The target is a bacterial D,D-heptose 1,7-bisphosphate phosphatase.

Target sequence: MSGIPAVFIDRDGTLSEEIGYVNHVSRFKLLEKSAAAIKKLNEANVPAVLVTNQAGVARGYFPERLIADVHVRMNELLAAGGAKLDGIYYCPHHPTAGEPPYRMDCDCRKPKTGLIDRAAAEMGLDAARSYMIGDKLSDVALAKRAGCAAGILVLTGYGRGDWEFNREREGVEPDFIAEDLLEAVDWLLKDLASRA

Starting nanobody, numbered sequentially along the chain: QVQLVESGGGLVQAGGSLRLSCAASGSISSNNTMGWYRQAPGKERELVAAITYSGRTGYADSVKGRFTISRDNAKNTVYLQMNSLKPEDTAVYYCNFEVYRERPYSLLLEDYWGKGTPVTVSS

Co-folded model of the target and the binder:
Amino acid sequence: MSGIPAVFIDRDGTLSEEIGYVNHVSRFKLLEKSAAAIKKLNEANVPAVLVTNQAGVARGYFPERLIADVHVRMNELLAAGGAKLDGIYYCPHHPTAGEPPYRMDCDCRKPKTGLIDRAAAEMGLDAARSYMIGDKLSDVALAKRAGCAAGILVLTGYGRGDWEFNREREGVEPDFIAEDLLEAVDWLLKDLASRA
Amino acid sequence: QVQLVESGGGLVQAGGSLRLSCAASGSISSNNTMGWYRQAPGKERELVAAITYSGRTGYADSVKGRFTISRDNAKNTVYLQMNSLKPEDTAVYYCNFEVYRERPYSLLLEDYWGKGTPVTVSS
Repeated sequence: MSGIPAVFIDRDGTLSEEIGYVNHVSRFKLLEKSAAAIKKLNEANVPAVLVTNQAGVARGYFPERLIADVHVRMNELLAAGGAKLDGIYYCPHHPTAGEPPYRMDCDCRKPKTGLIDRAAAEMGLDAARSYMIGDKLSDVALAKRAGCAAGILVLTGYGRGDWEFNREREGVEPDFIAEDLLEAVDWLLKDLASRA
Repeated sequence: QVQLVESGGGLVQAGGSLRLSCAASGSISSNNTMGWYRQAPGKERELVAAITYSGRTGYADSVKGRFTISRDNAKNTVYLQMNSLKPEDTAVYYCNFEVYRERPYSLLLEDYWGKGTPVTVSS
């Protein structure tokens, strides 16, 4: 009936290095502490769910199959560190770039809530008890729009610059600011336990 | 559906060796990881070793240098060679098969477990 709490995690700049466009599998690299962070979620029996915009498909920078190949590589790197994601959701769309079926004003391109809504329905999750972690203030805005328990900004990727220069323009306040994904996970597991 | 069949456990003296195996059958994609977990009485289940389809491996610190994981992709079978066994290695060892089921714009993890095979290391 009611869903369980989960952690929604952005890919680029949060789990993996932010390099603009990952247009080849060889360019994908996990951030140093990412496997350890995900492993902590696994050990706590809290679903770890990736939610990522991949508009490079719509823009024609790479085929959708590349995203599958990158995610195989990502899962292998996590598994070598003893970690696993419970679900992986991506949006390949852009409202104005490319051609159908990828040119589309969809419901799933962040900060719209469609990726979280779909994951919650398919995996039995309760967004209101869940956390969103990302390296952009728009990920914090996504958390608020989805009604998450907390939105966490990490200072990897774009996060330090967004916090320093864009916080007034974005108009959202993170519930926590972490140096990296591991610190974010350590904080949220304590927060989750306190809400028991 | 995936079914797992474990073998190779038993009783062995400290310093000895055992080889565990686990065969997976059913609907299998290449986006999978096989591994071994163990659970001693009164303790939490812990990861021992994992191996990806491409051959990447990970080990718990307590077994590094003593245990070797390998796999045969043609048979969907994972092996754990356990050398220099210690009484602390006494546990039930569980085979684990993790596979991602593809859906439009998403992957969902499916997690399968064997029934467990007891390993006892006497001093």

All structures and outcomes here come from computation, and no binding has been measured experimentally.

## Round 1

We begin with Y100V + L108I in the binder's CDR3, and the modelled interface deteriorates sharply. Tyr100 lies against the target's Asn75, Leu85 and Ile88 and hydrogen-bonds to the Leu85 backbone; the short valine holds none of this. Ile108 keeps the target's Met123 but loses Tyr89. The nanobody also shifts, giving up contacts with Glu76 and Ala79. Losing the tyrosine is the likelier cause, though the swaps are not separated.

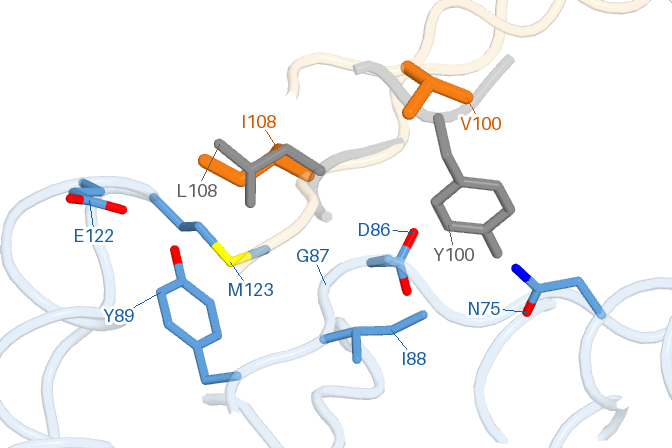
Y100V + L108I near target Asn75, Ile88, Tyr89 and Met123, with old side chains gray, new ones orange and target residues blue. Dashes in these pictures mark polar contacts in a single prediction; the text counts only contacts that most of the models share.

## Round 2

R56L, in CDR2, brings a predicted gain. Arg56 rests on the target's Glu76 but sits close to Arg73, another positive charge. Leucine keeps the Glu76 contact and adds Leu77 and Ala80. We can infer that it relieves repulsion while covering a nonpolar stretch of helix. This design becomes the template for the next swap.

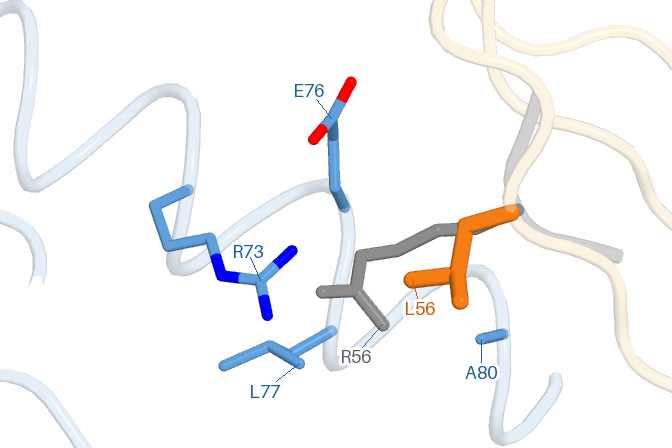
R56L beside target Arg73, Glu76, Leu77 and Ala80.

## Round 3

L108R is predicted to be tolerated, with no real change. Like leucine, arginine packs against the target's Tyr89 and Met123, presumably through its hydrocarbon stem. It adds a hydrogen bond to the Glu122 backbone, but with no evident benefit, so we keep Leu108.

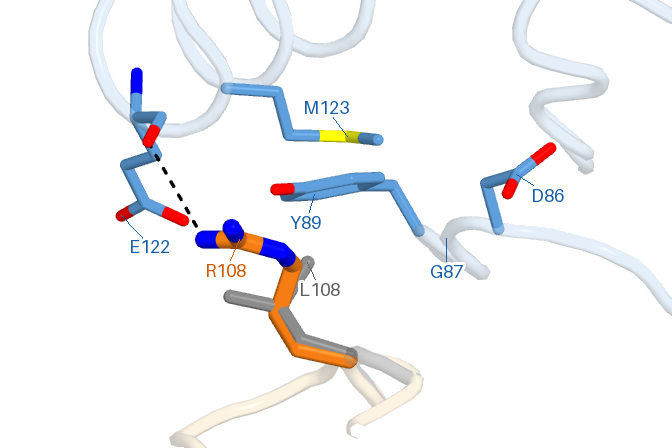
L108R with target Tyr89, Glu122 and Met123.

## Round 4

T33W + S106F is strongly disfavored by the calculation. In CDR1, Thr33 touches the target's Ala79, whereas tryptophan lies against Asn75 and Lys84. In CDR3, Phe106 keeps Tyr89 and leans on Arg118 and Glu122, but cannot make serine's hydrogen bond to Arg118. The binder's Arg103 also loses its salt bridge to Glu122. Either ring may be too bulky, and neither is kept.

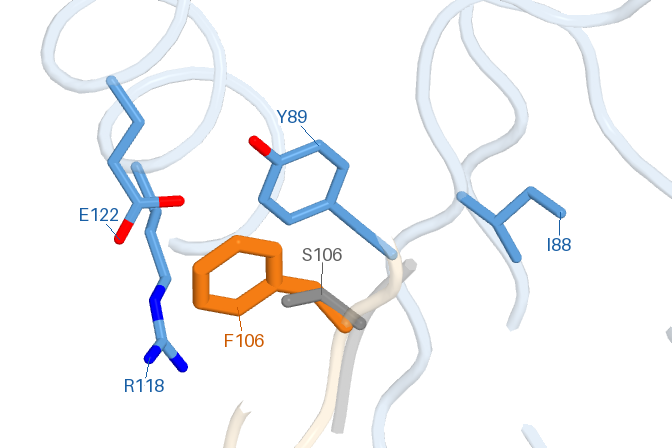
S106F among target Tyr89, Arg118 and Glu122.

## Round 5

With S30R + G58N, the modelled interface improves. Ser30 in CDR1 has no lasting partner, while arginine reaches the target's Asp69 to form a salt bridge. In CDR2, Asn58 settles against Ala80, which glycine only grazes. The binder also gains hydrogen bonds from Asn31 to Asn75 and from the Ser54 backbone to Glu76, although its Leu47 leaves Gly82. We cannot divide the credit, and both swaps enter the template.

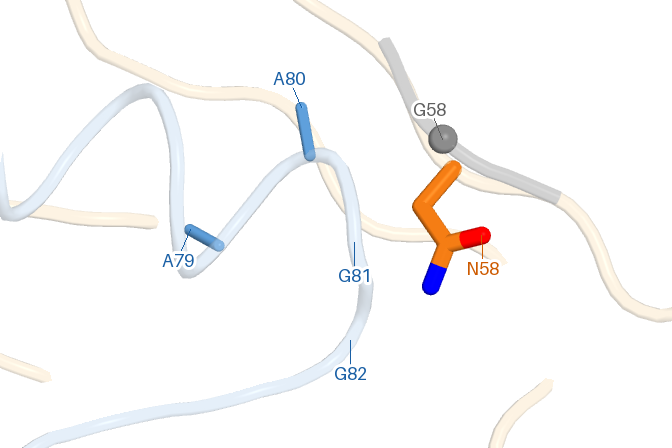
G58N next to target Ala79, Ala80 and Gly82.

## Round 6

S106A + L108R is computed to be roughly neutral. Ala106 still touches the target's Tyr89 but drops the hydrogen bond to Arg118, and Arg108 covers Tyr89 and Met123 as leucine does. Serine's bond therefore looks dispensable, suggesting that its loss alone does not explain round 4. The template stands.

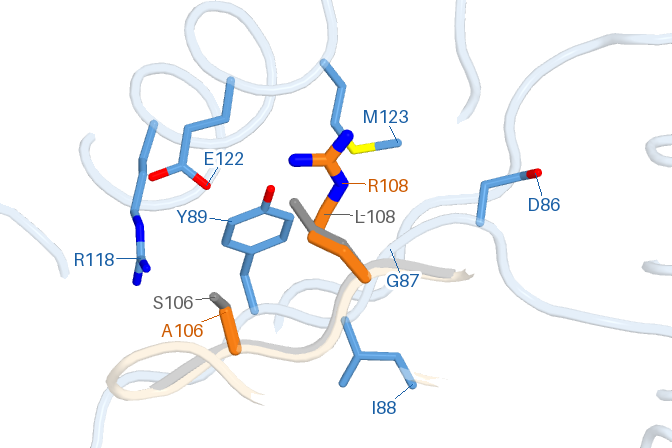
S106A + L108R near target Tyr89, Arg118 and Met123.

## Round 7

Y105G + L107E gives a predicted loss. Tyr105 spreads over the target's Glu64, Tyr90, Pro92 and His93; glycine retains only the backbone hydrogen bond to Tyr90. Glu107 preserves leucine's packing and backbone bond with Ile88 and adds a hydrogen bond to His71, while the binder's Thr33 leaves Ala79. Removing the ring is plausibly costly, but the glutamate could also be responsible.

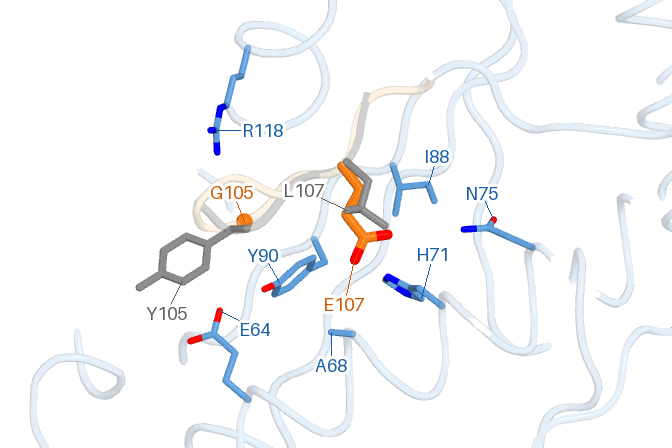
Y105G + L107E with target Glu64, His71, Ile88 and Tyr90.

## Round 8

The calculation disfavors L107E + L108R. Glu107 again holds the target's Ile88 and touches His71. Arg108 keeps Met123 and bonds to the Glu122 backbone, but slips off Tyr89. Since L108R was tolerated earlier, suspicion falls on the glutamate.

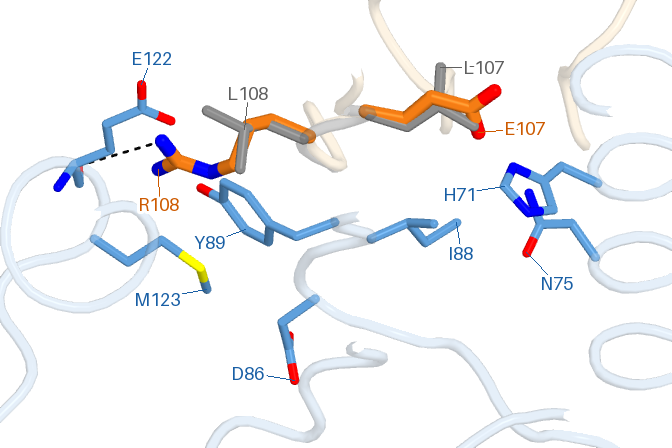
L107E + L108R beside target His71, Ile88, Glu122 and Met123.

## Round 9

R30K + P104Y makes little predicted difference. Lys30 does not sustain the salt bridge to the target's Asp69. Tyr104 keeps proline's backbone hydrogen bond to Arg118, which gains a bond from the binder's Tyr105 backbone and loses the one from Ser106. The Asp69 bridge may be a modest contributor, or the changes may offset each other. We stay with the template.

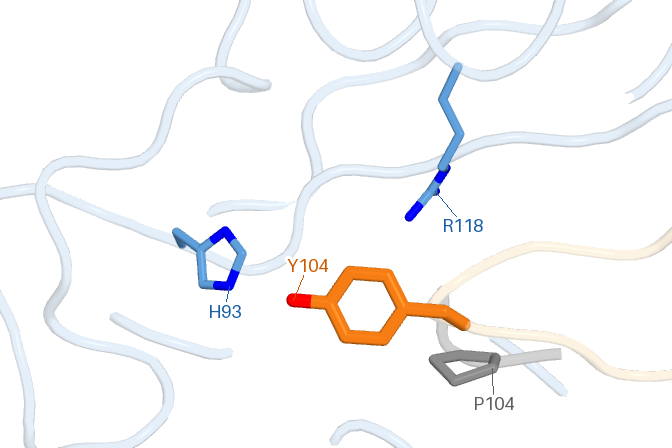
P104Y near target His93 and Arg118.

## Round 10

L107E alone is computed to be unfavorable. The backbone bond and packing with the target's Ile88 survive, and the only contact lost is the binder's Thr33 on Ala79, so the contacts say little about why. Placing a charge against nonpolar isoleucine probably carries a cost for shedding water. This swap could account for the losses in rounds 7 and 8.

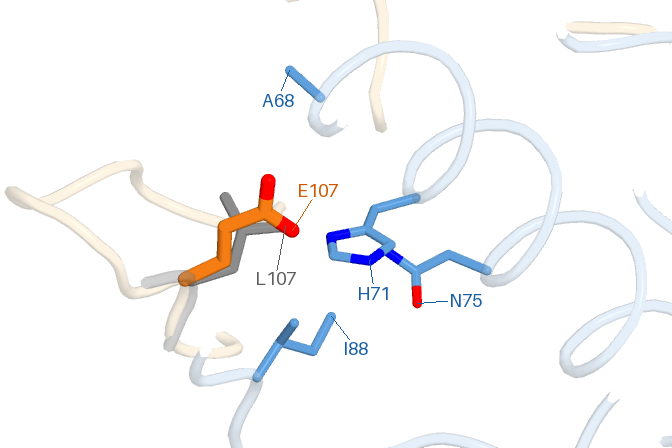
L107E with target His71, Asn75 and Ile88.

## Round 11

N31R + R103N is predicted to be damaging. Arg31 stays on the target's Val72 and gains a salt bridge to Asp69, but gives up asparagine's hydrogen bond to Asn75. Asn103 escapes the like charge of Arg118 yet forfeits the salt bridge to Glu122. The binder's Asn58 gains a bond to the Ala80 backbone, while Thr33 loses Ala79 and Ser54 loses its backbone bond to Glu76. The new contacts apparently fail to compensate.

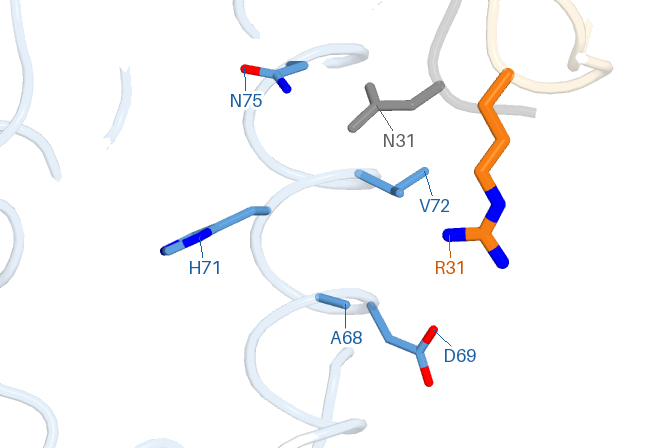
N31R among target Asp69, Val72 and Asn75.

## Round 12

For S54K + L107I, we see a large predicted loss. Ser54 hydrogen-bonds to the target's Glu76 through side chain and backbone; lysine merely rests against it, despite the opposite charge. Ile107 keeps leucine's contacts with Ile88, but the binder's Tyr100 loses that residue, and Asn31 loses its bond to Asn75. The broken serine bonds are a plausible cause, though isoleucine's branching may also disturb the fit.

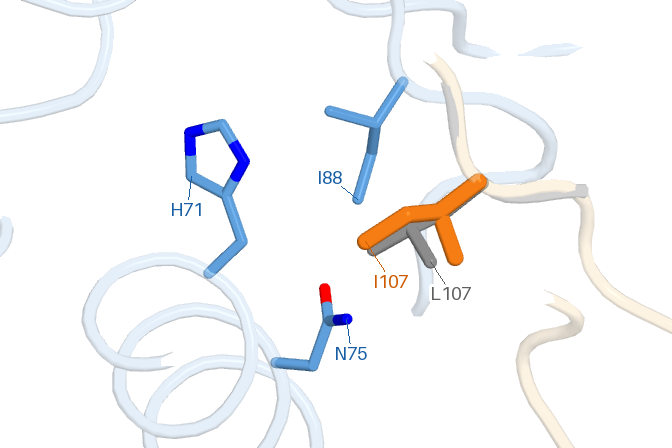
L107I beside target His71, Asn75 and Ile88.

## Round 13

L108R, now tried alone on the newer template, leaves the modelled interface about as good as before. Arginine again packs on the target's Tyr89 and Met123 and bonds to the Glu122 backbone. Either long side chain seems to serve, and leucine stays.

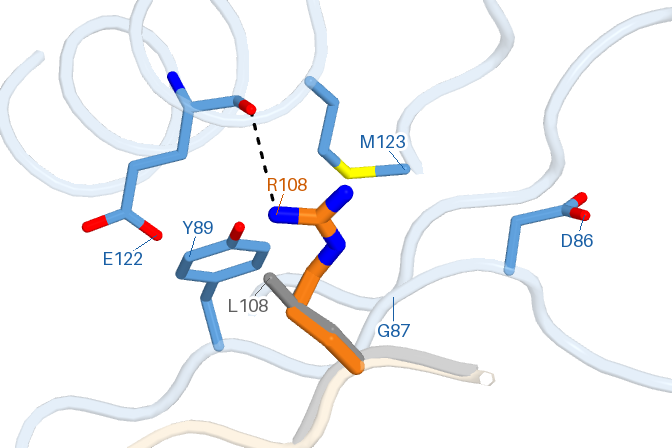
L108R against target Tyr89, Glu122 and Met123.

## Round 14

Under R103I + P104G, the modelled interface deteriorates. Ile103 only brushes the target's Glu122, with no salt bridge. Gly104 loses the backbone bond to Arg118, and the binder's Tyr105 comes off His93. Glycine may loosen the loop, but the missing bridge, shared with round 11, may matter too.

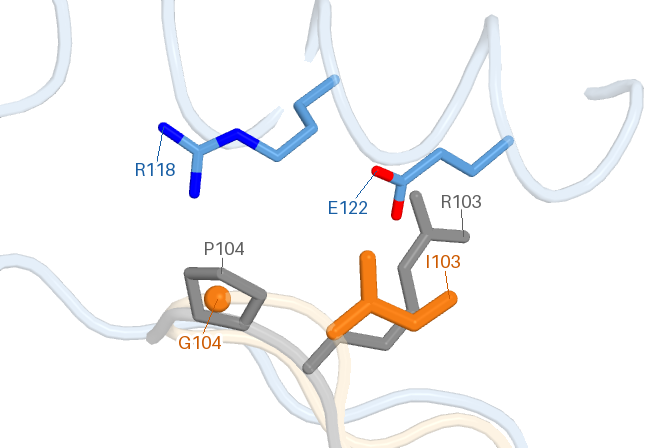
R103I + P104G near target Arg118 and Glu122.

## Round 15

Y105F yields neither a predicted gain nor a loss. Phenylalanine keeps the packing on the target's Glu64, Tyr90, Pro92 and His93, along with the backbone bond to Tyr90. The hydroxyl thus appears unnecessary, and the template is unchanged.

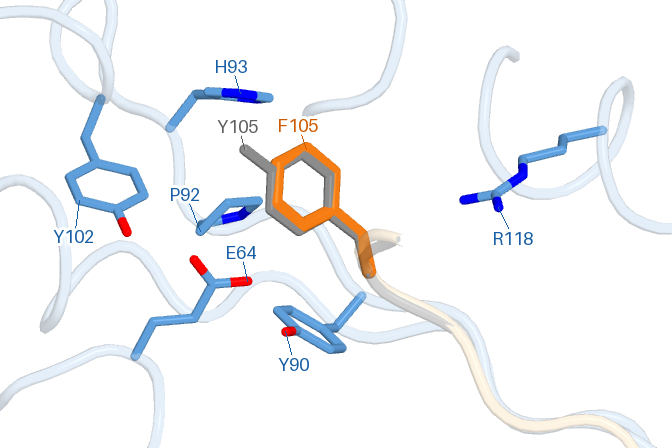
Y105F among target Glu64, Tyr90, Pro92 and His93.

## What the predictions favor

The best design comes from round 5. It carries S30R + R56L + G58N and is predicted to be far more favorable than the start, with a confidently modelled interface.

Final sequence: QVQLVESGGGLVQAGGSLRLSCAASGSISRNNTMGWYRQAPGKERELVAAITYSGLTNYADSVKGRFTISRDNAKNTVYLQMNSLKPEDTAVYYCNFEVYRERPYSLLLEDYWGKGTPVTVSS

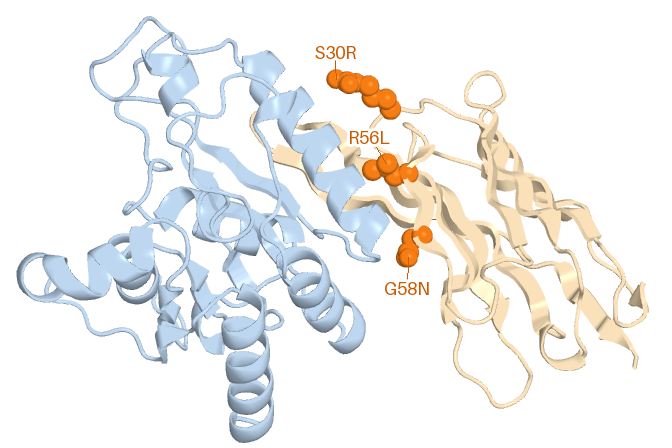
The final complex, with the target pale blue, the binder pale orange and side chains that differ from the start as orange spheres.

Along the target's helix from Asp69 to Ala80, the predictions favor nonpolar leucine at binder position 56 over a positive charge near Arg73. They also favor Arg30 and Asn58 as a pair, reaching Asp69 and Ala80. Ser54 and Asn31, which hydrogen-bond to Glu76 and Asn75, look worth keeping, although each was only changed alongside another residue.

In CDR3, the favored arrangement pairs the backbone of binder positions 105, 107 and 109 with the target's Tyr90, Ile88 and Asp86. Leucine suits 107, either tyrosine or phenylalanine suits 105, and 108 accepts leucine or arginine. Tyr100 and the Arg103 bridge to Glu122 also appear valuable, on the evidence of combined swaps. The binder's Glu98 and Asp111 form salt bridges with Lys84, but were never varied.

The clearest thing to avoid is glutamate at binder position 107. With less certainty, the predictions also argue against shrinking Tyr100, placing lysine at 54 or glycine at 104, and putting bulky rings at 33 and 106 together.